# An antibody Fv against an RNHCP domain-containing protein

The target was an RNHCP domain-containing protein from Syntrophomonadaceae, possibly a single domain of it.

Target: MLKPEGVKLSIQCPACKRSSEEYSWTMKTAAMFSIGEDTCPGVLQVMLATLDGEGEYFDGYRMVCPRCHNGVNFDEIQLPAEEEIRAYAEAAGEEYRNLWL

Starting Fv: VH: EVQLQESGPSLVKPSQTLSLTCSVTGDSITSDRWSWIRKFPGNKLEYMGYISYSGSTNYHPSLKSRISITRDTSKNQYYLQLNSVTTEDTATYYCARGDLDYWGQGTSVTVSS VL: DIVLTQSPATLSVTPGDSVSLSCRASQSVKMLLHWYQQKSHESPRLLIKYASSSESGIPSRFSGSGSGTDFTLSINSVETEDFGMYFCQQDLTPLFTFGGGTKLEIK

Here is the predicted structure of the unmutated complex.
Amino acid sequence: MLKPEGVKLSIQCPACKRSSEEYSWTMKTAAMFSIGEDTCPGVLQVMLATLDGEGEYFDGYRMVCPRCHNGVNFDEIQLPAEEEIRAYAEAAGEEYRNLWL
Amino acid sequence: EVQLQESGPSLVKPSQTLSLTCSVTGDSITSDRWSWIRKFPGNKLEYMGYISYSGSTNYHPSLKSRISITRDTSKNQYYLQLNSVTTEDTATYYCARGDLDYWGQGTSVTVSS
Amino acid sequence: DIVLTQSPATLSVTPGDSVSLSCRASQSVKMLLHWYQQKSHESPRLLIKYASSSESGIPSRFSGSGSGTDFTLSINSVETEDFGMYFCQQDLTPLFTFGGGTKLEIK
């Protein structure tokens, strides 16, 4: 399980206003919400699904800010620009895009 | 560039209150969360607690009865008060940001008669 | 409360040796395990986040592995500047905890 190298995508926490890398959001979120054999999709996957008009499959997705530790709903974040998300996803690769932890 | 700097007395007598200041430059304490950590003789680290961006605090249970973390957002400073100190509170005290990516240089505090 | 147990307490090596430092958690911390280096008279320096993700500027000879309860920091070909204390830290709970540390010293 590898952090995407050479690229980053920042997401601002709507509570504390601090921006953190998508990778940090995914690691913290998955650790807090994966229970037993029930795994949690990475934040990038949810963002891509939303851009593709398939966000309903992740309705109610909650995230945890890696800096302030607040839980936030995915629909509360300001998505980065679509072009930025898609460039990050391409650089991160298919294995990372489909990551479930 | 983010910098944190601890200040306060280096010697405190038993039963008194230890008061320390963390001065933050290059970042605002109204974002993120802000921690106090201490290192005992023998190199053991203890996470004491934090004050969050909202002013909410959370303290290590063993310290809860005698610790207070406060802030002054106009000075961009946050503070540690530790009441009723004993020689067991002798340590190097650090302030640190968020996910502990930036630390102050540390301030050595001795509790002695 | 999550206890992190580091072993060995002291590791004496010659520069050029490769070493592994262990951190074990009393319960699963999943991937939320971080590694710090602290040299004499310095503040701790973050090396590795999330068990295996190296921080910017950290030499490639440092690597981390593990998940759940068992974690390892590896240093391939130790250099003289690597001697000092190494700590693991969990951030699963809002109040972090640290391991007891491993001292890496010259033989």

All structures were predicted, and every effect on binding reflects a model's judgement of the interface, not a measurement. Numbering is sequential along each chain. H: and L: mark the antibody's heavy and light chains, and unprefixed residues belong to the target.

The heavy chain sat against loops and strands, where H:Asp27, H:Asp32 and H:Asp101 formed salt bridges with Arg18 or Arg67, and H:Tyr53 lay beside Cys16 and Cys68. The light chain covered the helical surface from Tyr23 to Met32, pairing L:Asp91 with Lys28. This design was the first lead.

## H:Tyr53Asp and L:Ser53Leu

H:Tyr53, in CDR-H2, packed on Ala15, Cys16 and Cys68, while L:Ser53, in CDR-L2, grazed Lys3 and Tyr23. The design ranked worse than the current lead. Leucine rested on Tyr23, but aspartate only brushed Asn70, and packing loosened elsewhere. A short, charged side chain probably covered the cysteine patch poorly.

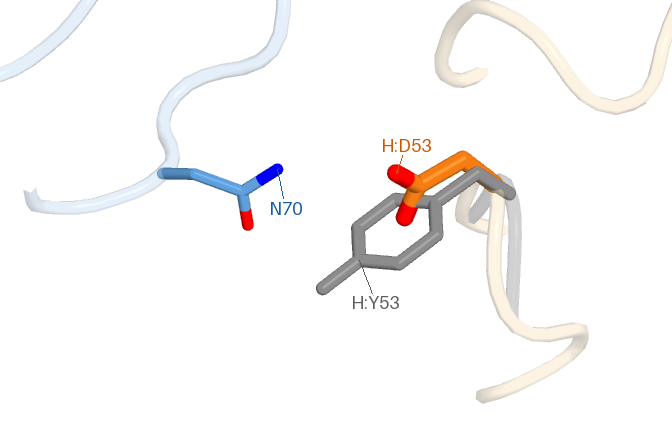
H:Tyr53Asp near Asn70, with the old binder overlaid on the new pose (old side chain gray, new orange, target residues blue). In every panel, a dashed line is a polar contact in that particular model; the discussion ignores those that don't recur across predictions.

## H:Arg97Lys and L:Leu32His

H:Arg97, in CDR-H3, lay near the like charges of Arg18 and Arg67, and L:Leu32, in CDR-L1, packed on Lys28 and Ala31. The modelled interface deteriorated sharply, leaving no reliable pose. Lysine kept the charge, so the polar histidine ring against the helix is a plausible but unproven culprit.

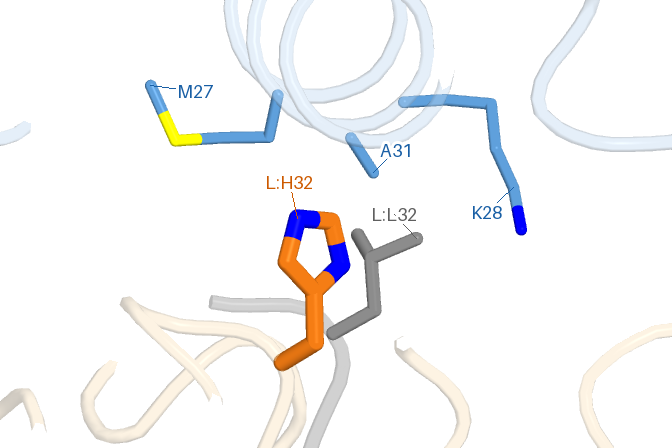
L:Leu32His beside Met27, Lys28 and Ala31.

## L:Ser52Gly and L:Ser53Thr

L:Ser52 had no stable target contact, and L:Ser53 skimmed Lys3 and Tyr23. This pair scored below the current lead. Threonine packed on Lys3, but L:Lys30 lost its hydrogen bond to the Ala31 backbone. Glycine may have loosened CDR-L2, though the contacts give no clear cause.

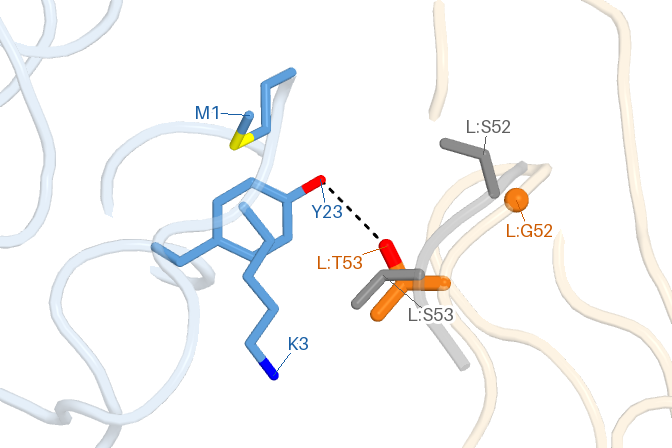
L:Ser53Thr and L:Ser52Gly with Met1, Lys3 and Tyr23.

## H:Gly98Thr and L:Leu92Asn

H:Gly98 lightly touched Arg67, as L:Leu92, in CDR-L3, did Lys28, Ala31 and Met32. Predicted affinity was far lower, and the model could not place the Fv confidently. Threonine may have crowded CDR-H3, or asparagine may have suited the largely nonpolar helix face poorly.

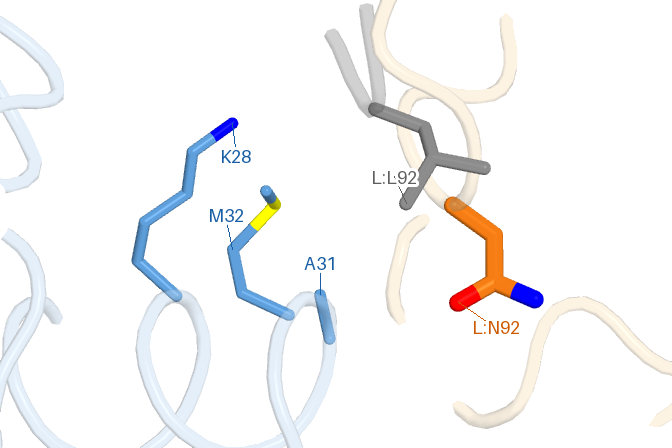
L:Leu92Asn near Lys28, Ala31 and Met32.

## H:Arg97Asp and L:Leu92Trp

These mutations reversed the charge of H:Arg97, near Arg18 and Arg67, and enlarged L:Leu92, at the edge of Ala31 and Met32. The design ranked far worse, with no dependable pose. Any relief of repulsion was perhaps outweighed by tryptophan's bulk or by the loss of an arginine that supported its loop.

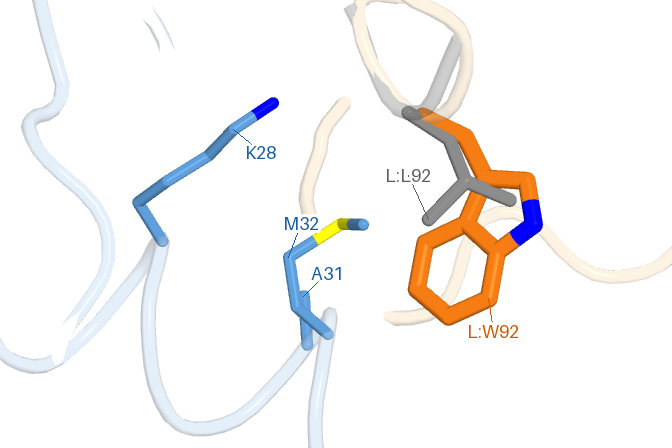
L:Leu92Trp overlaid on the earlier pose, with Lys28, Ala31 and Met32.

## H:Ser31Arg and L:Pro94Gly

H:Ser31, in CDR-H1, brushed Cys16 and Arg18, and L:Pro94 brushed His69. The modelled interface was essentially level with the current lead, which was kept. Arginine packed on Lys17, H:Asp99 gained a salt bridge to Arg67, and L:Asp91 hydrogen-bonded to His69. The new positive charge beside Arg18 may have cancelled these gains.

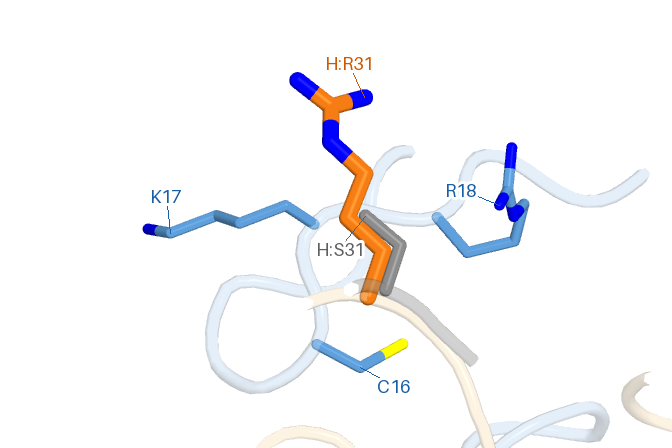
H:Ser31Arg beside Cys16, Lys17 and Arg18.

## L:Leu32Tyr and L:Ser53Glu

L:Leu32 rested on Lys28 and Ala31, while L:Ser53 made glancing contact with Lys3 and Tyr23. The design scored far below the current lead and its placement was uncertain. As with histidine, a ring at L:32 may have been too bulky, although glutamate could share the blame.

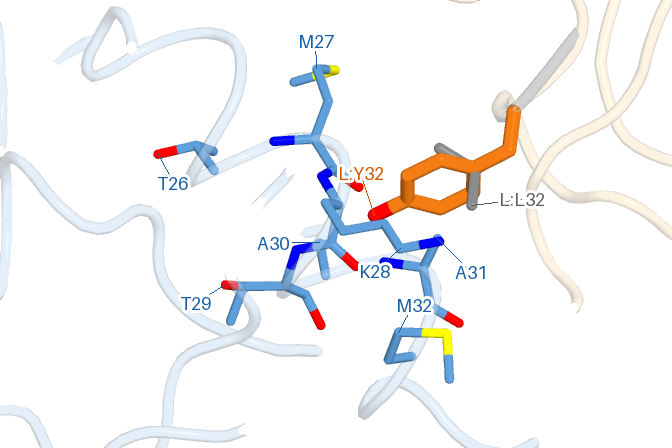
L:Leu32Tyr overlaid on the earlier pose, with Thr26 through Met32.

## H:Tyr53Phe and L:Tyr50Thr

H:Tyr53 covered Ala15, Cys16 and Cys68, and L:Tyr50, in CDR-L2, covered Tyr23, Ser24 and Met27. Predicted affinity fell steeply, and no convincing pose emerged. Phenylalanine removed only a hydroxyl whereas threonine removed a ring, making the light-chain mutation the likelier cause.

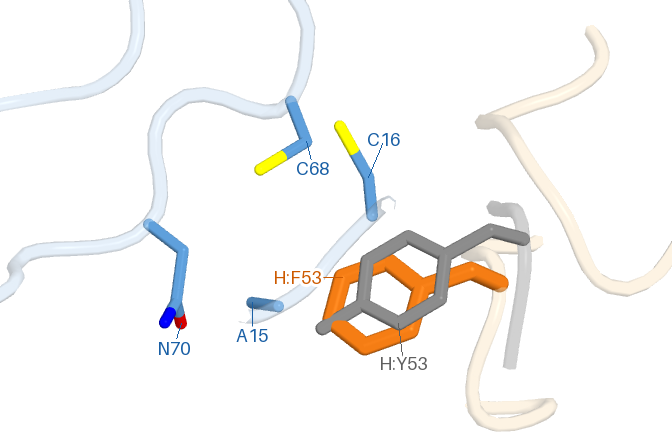
H:Tyr53Phe with Ala15, Cys16, Cys68 and Asn70.

## L:Tyr50Met and L:Ser53Thr

L:Tyr50 lay across Tyr23, Ser24 and Met27, with L:Ser53 just reaching Lys3 and Tyr23. The design ranked far worse and could not be positioned reliably. Threonine at L:53 had earlier been compatible with a pose, suggesting that flexible methionine could not replace the flat aromatic ring.

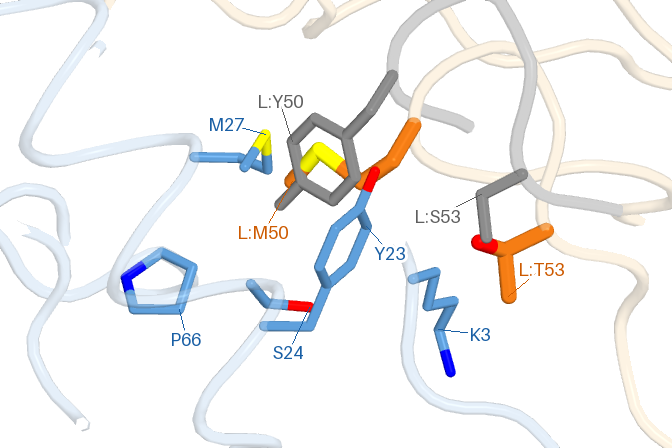
L:Tyr50Met and L:Ser53Thr with Lys3, Tyr23, Ser24, Met27 and Pro66.

## H:Ser31Val and L:Phe96Thr

H:Ser31 grazed Cys16 and Arg18, and L:Phe96, in CDR-L3, packed on His69. The modelled interface improved, and this design became the current lead. Valine packed on Lys17 and Arg18, H:Asp32 formed a backbone hydrogen bond with Cys16, H:Arg33 bonded to the Arg67 backbone, and H:Asp99 packed on Arg67. Threonine made no steady contact, and the L:Asp91 salt bridge disappeared. Valine probably helped by meeting the aliphatic stems of the basic residues without adding charge.

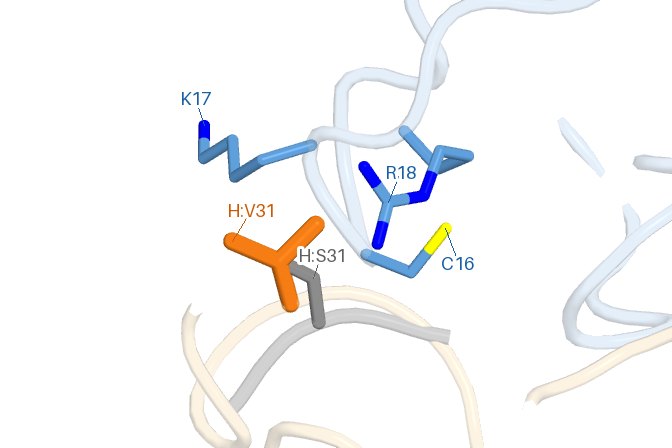
H:Ser31Val against Cys16, Lys17 and Arg18.

## H:Asp101Pro and L:Ser52Arg

H:Asp101 formed a salt bridge with Arg67, while L:Ser52 had no lasting target contact. Predicted affinity was much lower than for the current lead, with no trustworthy pose. Proline removed the acid and may also have distorted the base of CDR-H3.

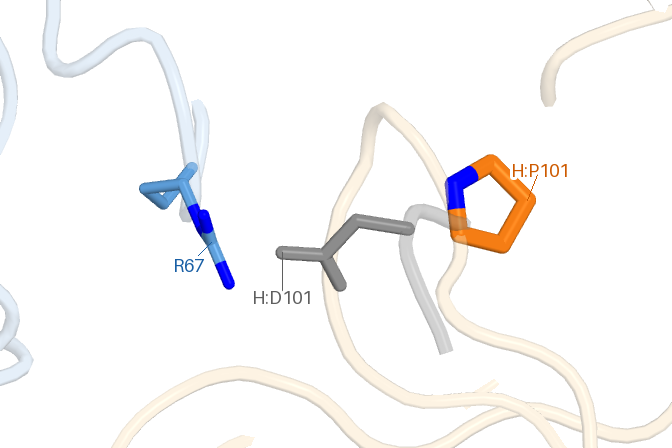
H:Asp101Pro overlaid on the earlier pose, with Arg67.

## H:Asp27Trp and H:Arg33Tyr

In CDR-H1, H:Asp27 paired with Arg18, while H:Arg33 bonded to the Arg67 backbone and packed on Cys68. The design scored far below the current lead, and its binding mode was unresolved. Aromatic bulk presumably could not substitute for these polar interactions.

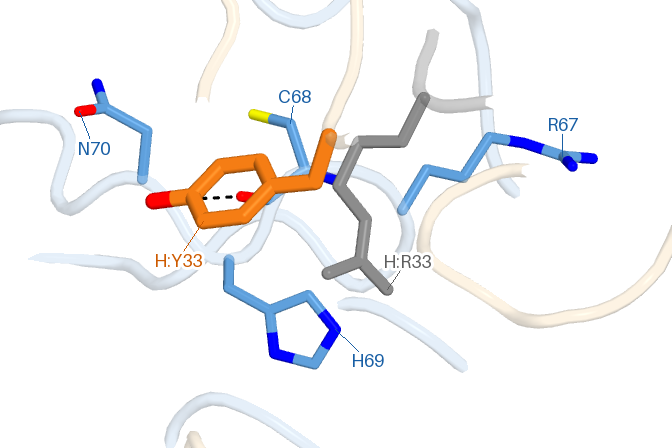
H:Arg33Tyr with Arg67, Cys68, His69 and Asn70.

## H:Ser54Asp and L:Leu32Val

H:Ser54, in CDR-H2, had no steady target contact, and L:Leu32 packed on Met27, Lys28 and Ala31. The design ranked better and took over as the current lead. Aspartate stayed clear of the target and valine only skimmed Met27 and Ala31, but L:Leu92 now packed on Met32. The smaller residue may have let the helix settle against CDR-L3, though a longer-range attraction from aspartate is also possible.

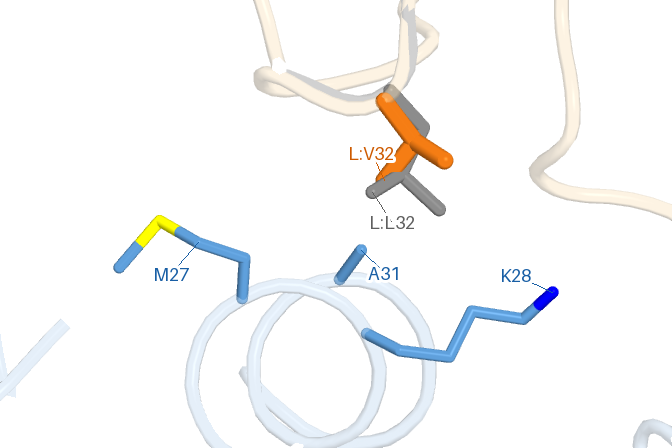
L:Leu32Val near Met27, Lys28 and Ala31.

## H:Trp34Phe, H:Tyr53Lys and H:Asp101Ser

H:Trp34 grazed Arg18, H:Tyr53 covered the cysteine patch and now hydrogen-bonded to Asn70, and H:Asp101 paired with Arg67. The modelled interface deteriorated severely, and no pose was credible. Losing the tyrosine ring and an acid while adding positive charge probably suited this basic surface badly.

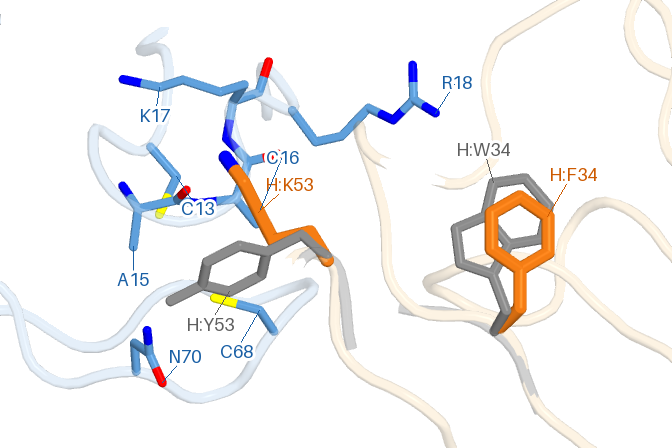
H:Tyr53Lys and H:Trp34Phe overlaid on the earlier pose, with Cys16, Arg18, Cys68 and Asn70.

## H:Asn58Gly, L:Lys30His and L:Thr96Phe

Neither H:Asn58 nor L:Thr96 held a steady target contact, while L:Lys30 packed on Ala31 and bonded to the Ser34 backbone. Predicted affinity was higher, making this the current lead. Glycine stayed off the target, and histidine kept only the Ala31 packing. The restored phenylalanine met His69 and the L:Asp91 salt bridge to Lys28 returned, although H:Arg33 lost its backbone bond. That salt bridge had left and returned with L:Phe96, hinting that the ring supported it.

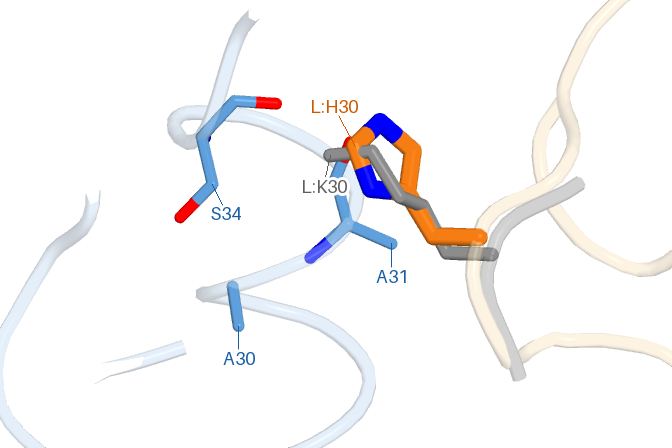
L:Lys30His beside Ala30, Ala31 and Ser34.

## H:Val31Leu, H:Tyr53Gln and L:Met31Val

H:Val31 packed on Lys17 and Arg18, H:Tyr53 engaged the cysteine patch and Asn70, and L:Met31 brushed Met27. The design ranked far worse than the current lead. The new light-chain valine packed on Met27, but leucine and glutamine made only glancing contacts, and H:Asp32 lost its Cys16 bond and arginine packing. The heavy-chain mutations probably unseated CDR-H1.

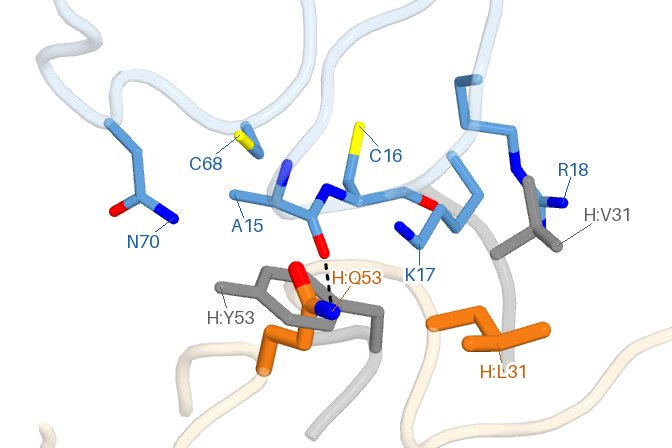
H:Tyr53Gln and H:Val31Leu with Ala15 through Arg18, Cys68 and Asn70.

## The resulting design

The best design carried H:Ser31Val, H:Ser54Asp, H:Asn58Gly, L:Lys30His and L:Leu32Val. It ranked far better than the start, with a confidently predicted interface.

Final Fv: VH: EVQLQESGPSLVKPSQTLSLTCSVTGDSITVDRWSWIRKFPGNKLEYMGYISYDGSTGYHPSLKSRISITRDTSKNQYYLQLNSVTTEDTATYYCARGDLDYWGQGTSVTVSS VL: DIVLTQSPATLSVTPGDSVSLSCRASQSVHMVLHWYQQKSHESPRLLIKYASSSESGIPSRFSGSGSGTDFTLSINSVETEDFGMYFCQQDLTPLFTFGGGTKLEIK

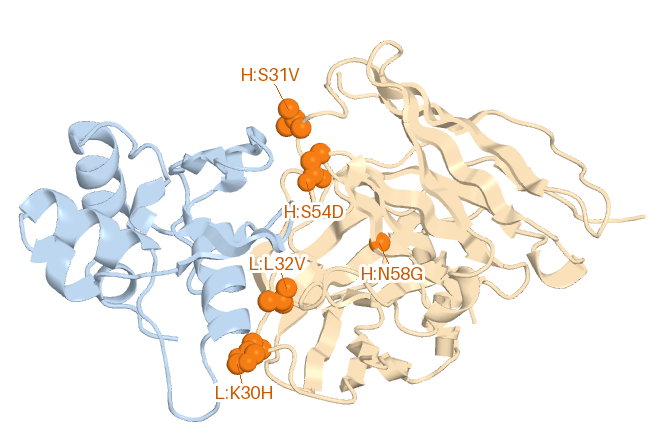
The final complex, with the target pale blue, the binder pale orange and side chains differing from the start as orange spheres.

## What this target wants

The predictions favor acids around Arg18 and Arg67, supplied by H:Asp27, H:Asp32, H:Asp99 and H:Asp101, and another at L:Asp91 for Lys28. They favor aromatic rings at H:Tyr53 on the cysteine patch, L:Tyr50 on Tyr23 and Met27, and probably L:Phe96 on His69. Compact valines suit H:31 and L:32, and leucine suits L:92 against Ala31 and Met32.

They argue against rings at L:32, replacing either tyrosine, removing the acids, or altering H:Arg33, H:Arg97 and H:Gly98, even though H:Arg97 faces like charges. Because mutations always came in groups, each single-position preference remains an inference.